# Recognition of a HicA Toxin by a Nanobody

A binder at this site must match several kinds of chemistry at once: nonpolar side chains from a helix and a sheet, charges of both signs, and glycine-containing loops that offer much of their surface as backbone. The target is an addiction module toxin of the HicA family from Actinomycetes, possibly a single domain of it.

Target sequence: MVSEEPTRSIIKRLKHASFTPTDAKGSHTKWTHRSGVSVTIPDGHRVISPGVVRQVNNAIEQSQRNQ

Starting nanobody: EVQLVESGGGLVQPGGSLRLSCAASGFTISDYMMSWVRQAPGKGLEWIGRIKLYGIPFYNPSLKSLVTISRDNSKNTLYLQMNSLRAEDTATYYCARDRTGADTGGPGDLGALAYWGQGTTVTVSS

The predicted pose of the binder on its target:
């Protein structure tokens, strides 16, 4: 079970894990790792919902597997 | 009341650099996406780029190598750094407050820009 997380914290985690941002529709940003793994963040909100936090956690974990 | 005031325009030689400022009042600049737009004499509007709430900038691909968008939240001010300027960069440069909610267009959709400054004019001439 994951809790909501501040958007600033999510962005820091993605940068640290070597994800690169690209612009997306609305208040969203797509973060992509060189491995091909990606996740899209609704960064127009101050906090990120638990569902999206789980997606970020999974994306970071997947990006680090067999680097 | 929301106000945006651009400054820093002027005459610059080809190959030169210039930093434009956009002083915001009536709102906190970091709560909104902010855009720069330009209009060359006799031409349409051209979106330059935007900076999102958490400071990540995105650019028009055709201009990406020439410009850098940043902001100073303590001064409530948006910046546009321009380098290697050419005659075709002669234009009036505007800052605009972007929407924070959903929009129906992709990057560069000018229809979402609700508040604009009066512009500052940059002339690139030898």
């Amino acid at each position: 079970m994951v809790s909501e997380e501040p958007t600033r914290s999510i962005i820091k985690r993605l940068k640290h894990a070597s994800f690169t941002p690209t612009d997306a529709k609305g208040s969203h940003t797509k973060w992509t790792h060189r491995s091909g793994v990606s996740v899209t963040i609704p960064d127009g909100h101050r906090v990120i919902s638990p569902g999206v936090v789980r997606q970020v956690n999974n994306a970071i974990e997947q990006s680090q597997r067999n680097q | 009341e929301v106000q945006l005031v651009e400054s820093g325009g002027g005459l610059v030689q080809p190959g030169g650099s210039l930093r434009l400022s956009c002083a915001a009042s009536g709102f906190t600049i970091s709560d909104y996406m902010m855009s720069w737009v330009r209009q060359a004499p006799g031409k349409g509007l051209e979106w330059i780029g935007r900076i999102k709430l958490y400071g990540i900038p995105f650019y028009n691909p055709s201009l990406k190598s020439l410009v850098t968008i940043s902001r100073d939240n303590s001064k409530n001010t948006l910046y546009l750094q321009m380098n290697s300027l050419r005659a075709e960069d002669t234009a009036t440069y505007y800052c605009a407050r972007d929407r924070t909610g959903a929009d129906t267009g992709g990057p560069g959709d000018l229809g979402a820009l609700a508040y604009w400054g009066q512009g500052t004019t940059v002339t690139v001439s030898s």

All structures and outcomes here are computed, not measured, and real binding may differ. Residues are numbered sequentially along each chain, without an antibody numbering scheme.

Initially, the binder's second complementarity-determining region (CDR2) forms salt bridges from Arg50 and Lys52 to target Asp23, while its Leu53, Tyr54, Ile56 and Phe58 supply packing. In CDR3, the backbones of Thr100 and Gly101 hydrogen-bond to target Ser27, and Pro107 rests against target Asp23. Each design is made from, and compared with, the best so far, called the incumbent.

## Asp103Thr

Asp103Thr leaves predicted binding essentially unchanged, and the starting design stays the incumbent. The CDR3 aspartate only grazes target Gly26, so there is probably little to lose. The threonine cannot be placed reliably.

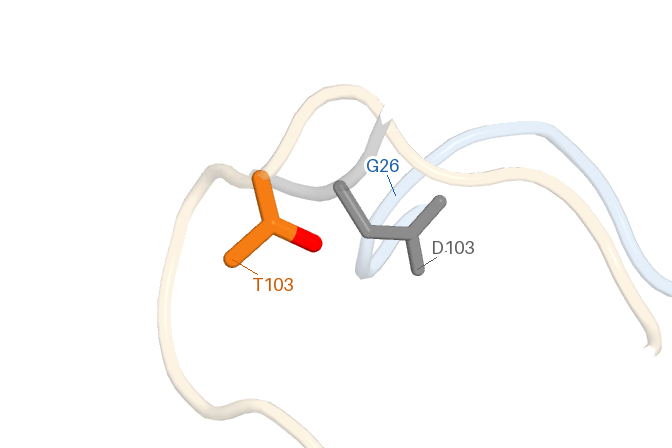
Asp103Thr near target Gly26, with the old side chain gray, the new one orange and target residues blue. The close-ups each come from a single predicted structure, whose polar contacts are dashed; the text follows the consensus of the predictions, so the two can differ.

## Ala102Leu

Ala102Leu is predicted to stabilize the complex and is carried forward. The CDR3 alanine has no consistent partner, whereas leucine reaches target Gly44. Glycine leaves its backbone accessible, and a longer nonpolar side chain plausibly covers it better. Binder Lys52 also gains a hydrogen bond to the backbone of target Gly26.

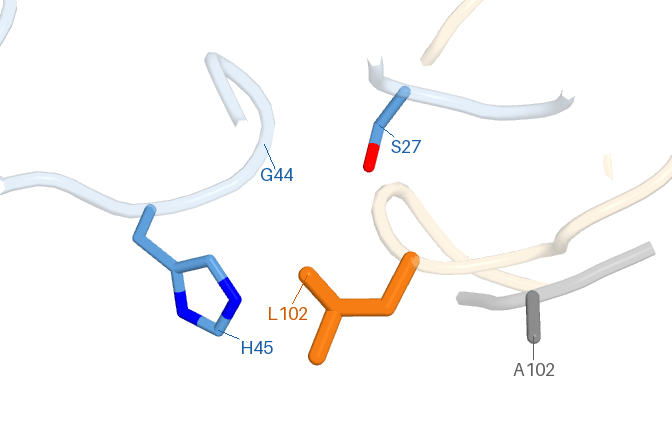
Ala102Leu near target Ser27, Gly44 and His45, with the old binder superimposed on the new pose.

## Asp103His and Pro107Leu

With Asp103His and Pro107Leu, predicted affinity is lower. In the incumbent, Asp103 skims target Gly26 and Ser27, while Pro107 lies against target Asp23. Replacing proline may cost both packing and loop rigidity, but the new pose is uncertain and the two effects cannot be separated.

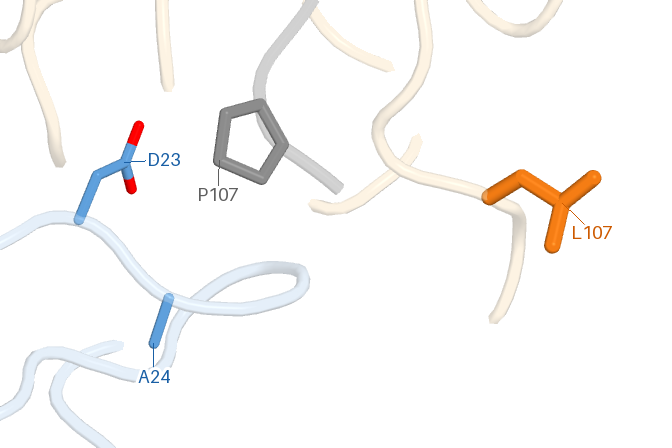
Pro107Leu near target Asp23 and Ala24, with the variant superimposed on the earlier pose.

## Ile56Val and Asp103Ser

The design carrying Ile56Val and Asp103Ser is inferior by the score. Binder Ile56 sits on a hydrophobic patch of target Ile11, Pro21 and Trp31, whereas Asp103 is peripheral. Valine, one carbon smaller, may cover the patch less fully, although no dependable pose confirms this.

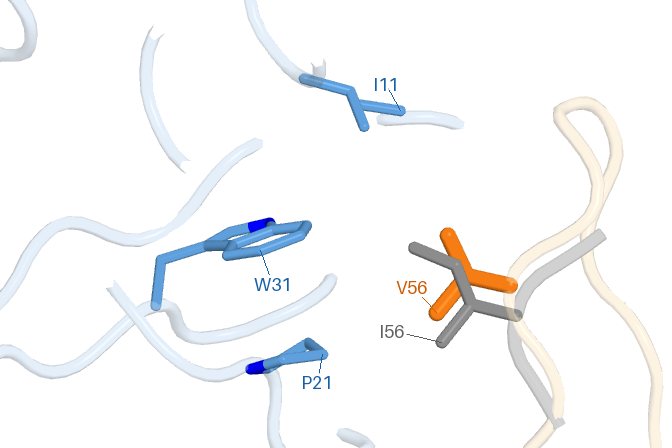
Ile56Val beside target Ile11, Pro21 and Trp31.

## Tyr54Phe and Leu102Ile

Predicted binding is reduced by Tyr54Phe with Leu102Ile. Binder Tyr54 lies against target Thr7, Arg8, Ile11 and Asp43 and hydrogen-bonds to the backbone of His45. Phenylalanine lacks its hydroxyl, and isoleucine, which branches nearer the backbone than leucine, may fit target Gly44 less well. With the new geometry unresolved, either could be responsible.

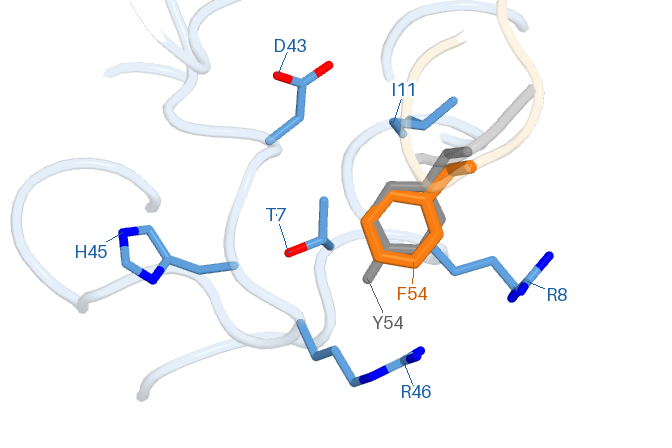
Tyr54Phe among target Thr7, Arg8, Ile11, Asp43, His45 and Arg46.

## Lys52Ile, Tyr54Gln and Asp103Leu

Together, Lys52Ile, Tyr54Gln and Asp103Leu are predicted to destabilize the complex greatly. Binder Lys52 pairs with target Asp23 and bonds to the backbones of Ala24, Gly26 and His28, which an isoleucine side chain cannot do. Glutamine removes the broad aromatic face at 54. These losses probably outweigh the change at peripheral 103, though the new residues cannot be located with confidence.

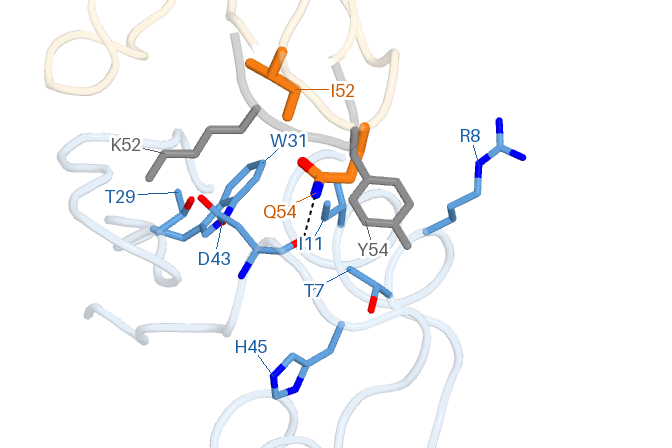
Tyr54Gln and Lys52Ile with target Thr7, Arg8, Ile11, Thr29, Trp31, Asp43 and His45.

## Ile56Val and Thr104Ser

Pairing Ile56Val with Thr104Ser lowers predicted affinity. Each removes a carbon from a packing side chain: Ile56 meets the target's hydrophobic patch, and Thr104 in CDR3 meets target Lys25. The pose is uncertain, but a second decline with valine suggests that position 56 benefits from the extra bulk.

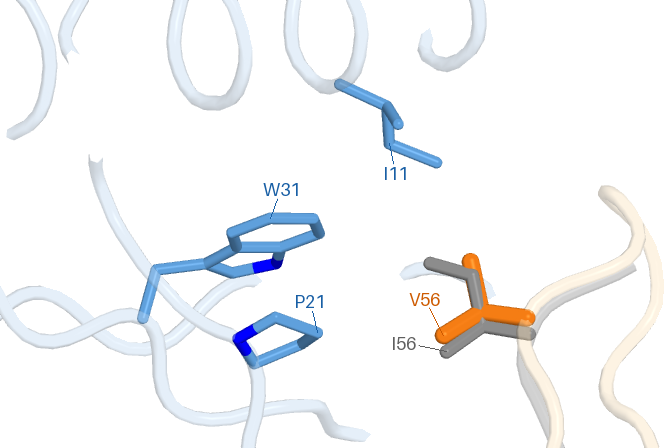
Ile56Val and the target patch of Ile11, Pro21 and Trp31.

## Met33His and Thr104Pro

Met33His with Thr104Pro is inferior by the score. The incumbent's Met33, in CDR1, lies over target Gly26, and its Thr104 touches target Lys25. Histidine is more polar and less pliable than methionine, and proline constrains the backbone. Either might disturb the fit, but no reliable structure shows how.

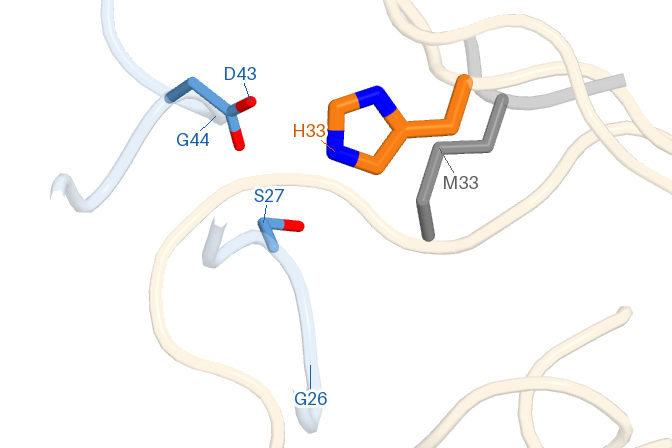
Met33His near target Gly26, Ser27, Asp43 and Gly44.

## Arg50Lys, Gly101Ser and Gly106Glu

The combination of Arg50Lys, Gly101Ser and Gly106Glu reduces predicted binding. Binder Arg50 engages both target Asp23 and the backbone of Ala24, and lysine keeps the charge without the forked group that may allow this. Binder Gly101 bonds through its backbone to target Ser27, while Gly106 brushes target Lys25 and Gly26. The new arrangement is unclear, leaving the cause open.

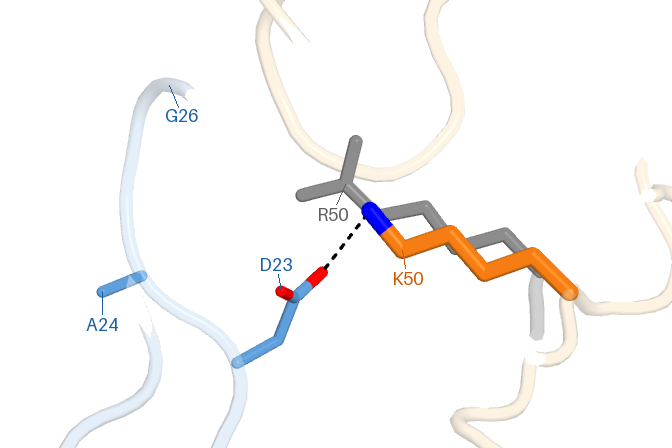
Arg50Lys beside target Asp23, Ala24 and Gly26.

## Arg50Leu and Phe58Asn

Predicted affinity is far lower with Arg50Leu and Phe58Asn. Leucine cannot form the salt bridge to target Asp23, and asparagine replaces a ring that lies along target Pro21, Thr22 and Asp23. No trustworthy pose emerges, but weakening two holds on the same strand could explain so large a loss.

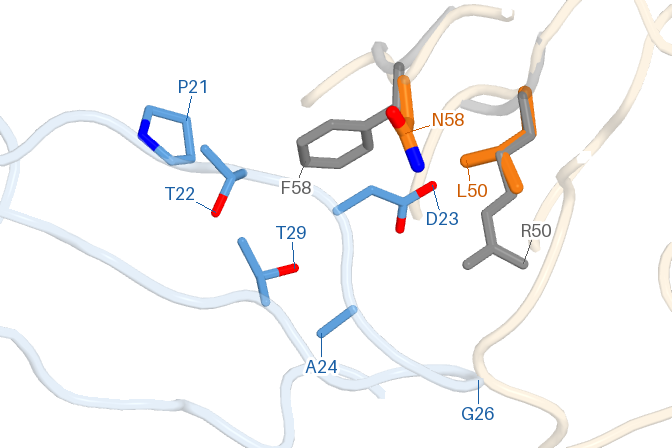
Phe58Asn and Arg50Leu, superimposed on the earlier pose, with target Pro21 to Ala24, Gly26 and Thr29.

## Met33Ile and Gly101Arg

Met33Ile and Gly101Arg improve predicted binding, and both enter the incumbent. Arg101 keeps the backbone bond to target Ser27 and adds a hydrogen bond to the backbone of target Gly44, despite approaching the like charge of target Arg46. Ile33 touches target Gly26 more lightly than methionine does.

Elsewhere, binder Thr104 gains packing against target Gly26 and bonds to the Gly26 and Ser27 backbones, while binder Lys52 loses its Gly26 bond. A better-seated CDR3 may explain the gain, which cannot be assigned to either mutation alone.

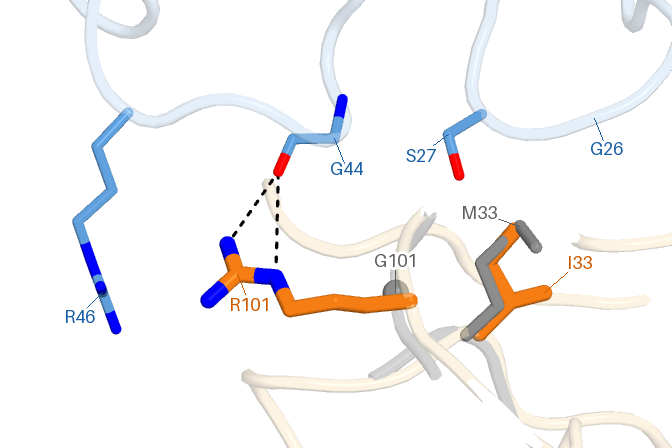
Gly101Arg and Met33Ile with target Gly26, Ser27, Gly44 and Arg46.

## Asp103Phe and Thr104Ser

The design with Asp103Phe and Thr104Ser is superior by the score and becomes the incumbent. Phenylalanine, like aspartate, only grazes target Ser27. Serine retains the packing and backbone-to-backbone bond with target Gly26 but loses threonine's other bonds to Gly26 and Ser27. These contacts do not explain the gain.

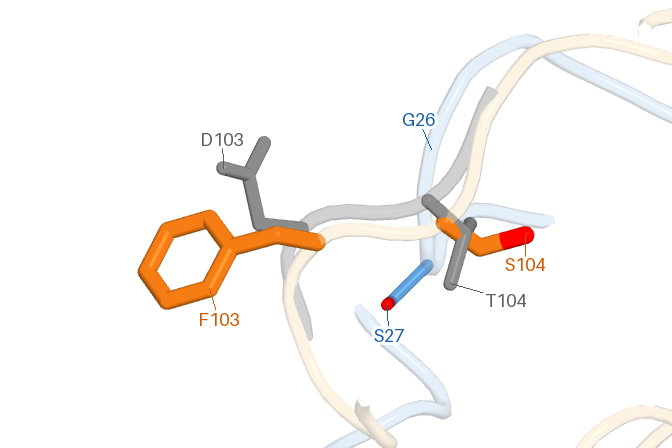
Thr104Ser and Asp103Phe beside target Gly26 and Ser27.

## Tyr54Asp, Phe103Leu and Gly105Ala

Tyr54Asp, Phe103Leu and Gly105Ala sharply reduce predicted binding. Aspartate removes the ring at 54 and could bring a negative charge near target Ile11 and Asp43, both unsuitable neighbors. Alanine may disturb the backbone bond between binder Gly105 and target Gly26, while Phe103 has little contact to lose. Without a reliable pose, these remain inferences.

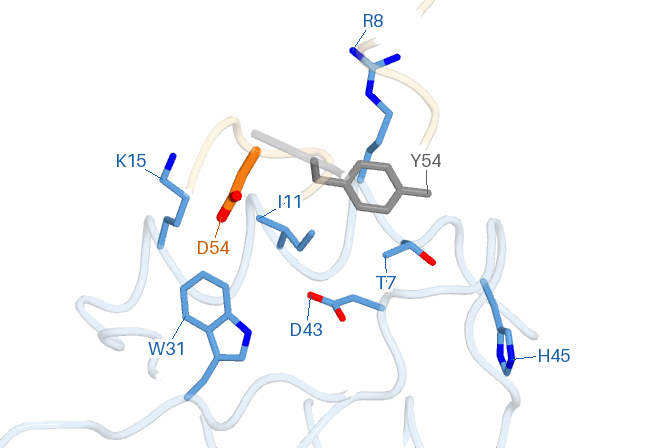
Tyr54Asp among target Thr7, Arg8, Ile11, Lys15, Trp31, Asp43 and His45.

## Phe103Gly, Gly106Asp and Ala114Gly

Predicted affinity is higher with Phe103Gly, Gly106Asp and Ala114Gly, and all three are kept. Position 103 stays marginal, and 114 has no persistent target contact before or after. Asp106 might be attracted to target Lys25, although they scarcely meet.

The benefit may be indirect. Binder Ile33 now rests on target Gly26, Lys52 recovers its bond to that residue, and Phe58 reaches target Thr29, although Ser104 loses its backbone bond to Gly26.

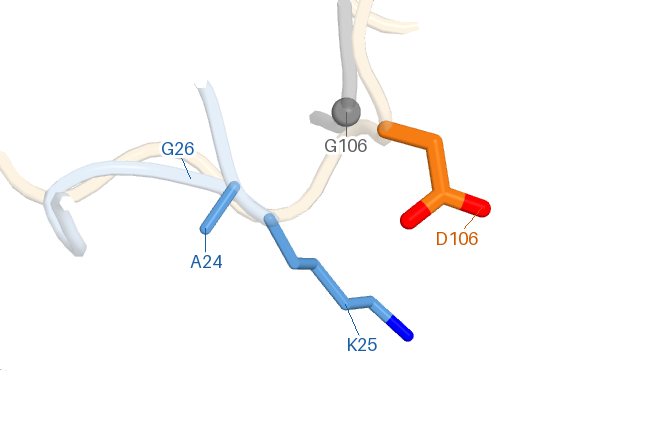
Gly106Asp near target Ala24, Lys25 and Gly26.

## Leu53Asn, Arg101Ser and Leu102Tyr

The set Leu53Asn, Arg101Ser and Leu102Tyr is far inferior by the score. In the incumbent, both leucines cover target Gly44, and the Leu102 backbone bonds to target Ser27. Asn53 makes only glancing contact, while Tyr102 lies against target His45 without the Ser27 bonds. Ser101 removes the like-charge pairing with target Arg46, but any relief appears insufficient. Binder Phe58 also leaves target Thr29, and Pro107 gains contact with target Ala24.

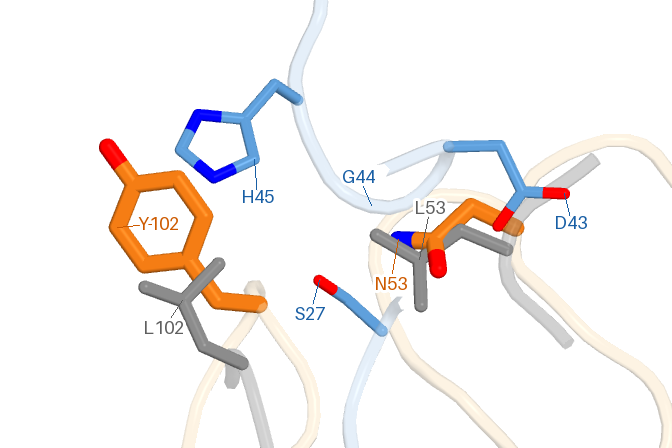
Leu102Tyr and Leu53Asn with target Ser27, Asp43, Gly44 and His45.

## Ile33His, Leu102Gly and Asp106Gly

Ile33His, Leu102Gly and Asp106Gly are predicted to destabilize the complex. Gly102 gives up the packing against target Gly44 and the bonds to Ser27, His33 only skims target Gly26, and position 106 remains marginal. Binder Lys52 loses its Gly26 bond too. New packing between binder Pro107 and target Ala24 apparently fails to compensate.

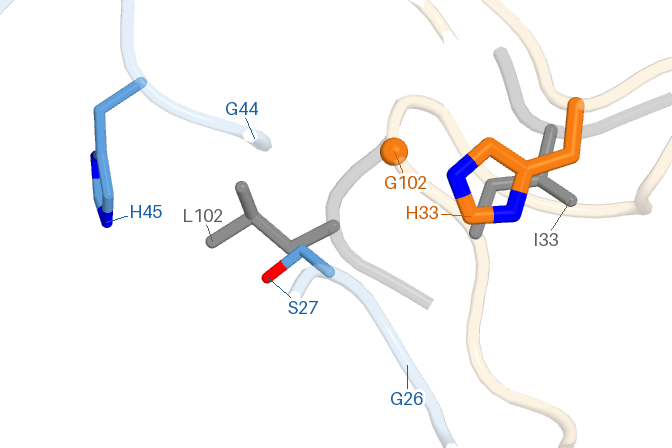
Leu102Gly and Ile33His with target Gly26, Ser27, Gly44 and His45.

## Leu53Ile and Leu102Gly

With Leu53Ile and Leu102Gly, predicted binding is reduced. Ile53 preserves contact with target Gly44, whereas Gly102 again loses its packing and Ser27 bonds, making it the likelier cause. Binder Ile33 also ceases to pack against target Gly26, while Pro107 gains contact with target Ala24.

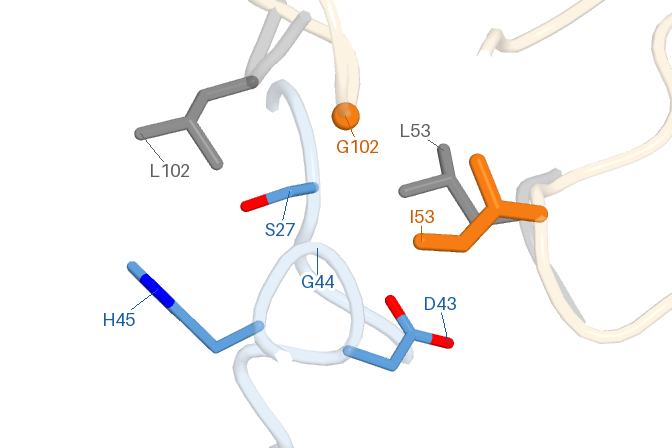
Leu102Gly and Leu53Ile with target Ser27, Asp43, Gly44 and His45.

## What the target asks of a binder

The best design of the series is the one formed by adding Phe103Gly, Gly106Asp and Ala114Gly. Relative to the start, it carries Met33Ile, Gly101Arg, Ala102Leu, Asp103Gly, Thr104Ser, Gly106Asp and Ala114Gly. Its predicted binding is greatly improved, and its interface is modelled with moderate confidence.

Final sequence: EVQLVESGGGLVQPGGSLRLSCAASGFTISDYIMSWVRQAPGKGLEWIGRIKLYGIPFYNPSLKSLVTISRDNSKNTLYLQMNSLRAEDTATYYCARDRTRLGSGDPGDLGALGYWGQGTTVTVSS

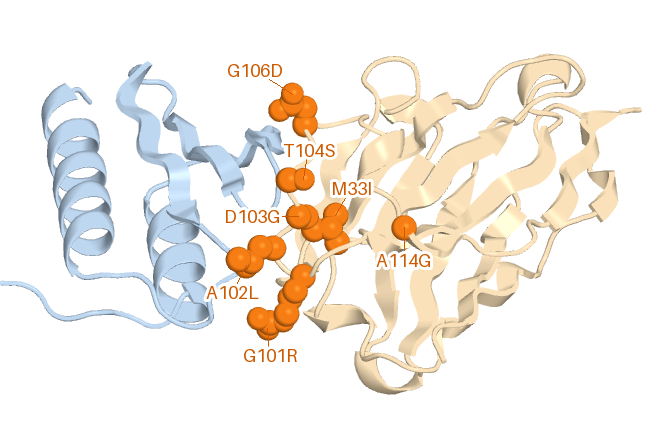
The whole final complex, with the target pale blue, the binder pale orange and side chains that differ from the start as orange spheres.

The predictions favor a CDR2 that combines charge with packing: Arg50 and Lys52 for target Asp23 and nearby backbone, tyrosine at 54 against the helix, isoleucine at 56 on the hydrophobic patch, and phenylalanine at 58 along the strand. For the target's loops, they favor aliphatic cover, from Ile33 over Gly26 and from Leu53 and Leu102 over Gly44, together with hydrogen bonds from the CDR3 backbone. Only Leu102 has its benefit isolated by a single mutation. Position 103 appears to tolerate varied side chains.

Although the evidence comes from combined mutations, the predictions argue against removing the positive charge at 50 or 52, replacing the rings at 54 or 58 with smaller polar groups, shortening Ile56, placing histidine at 33, or exchanging Leu102 for glycine, isoleucine or tyrosine.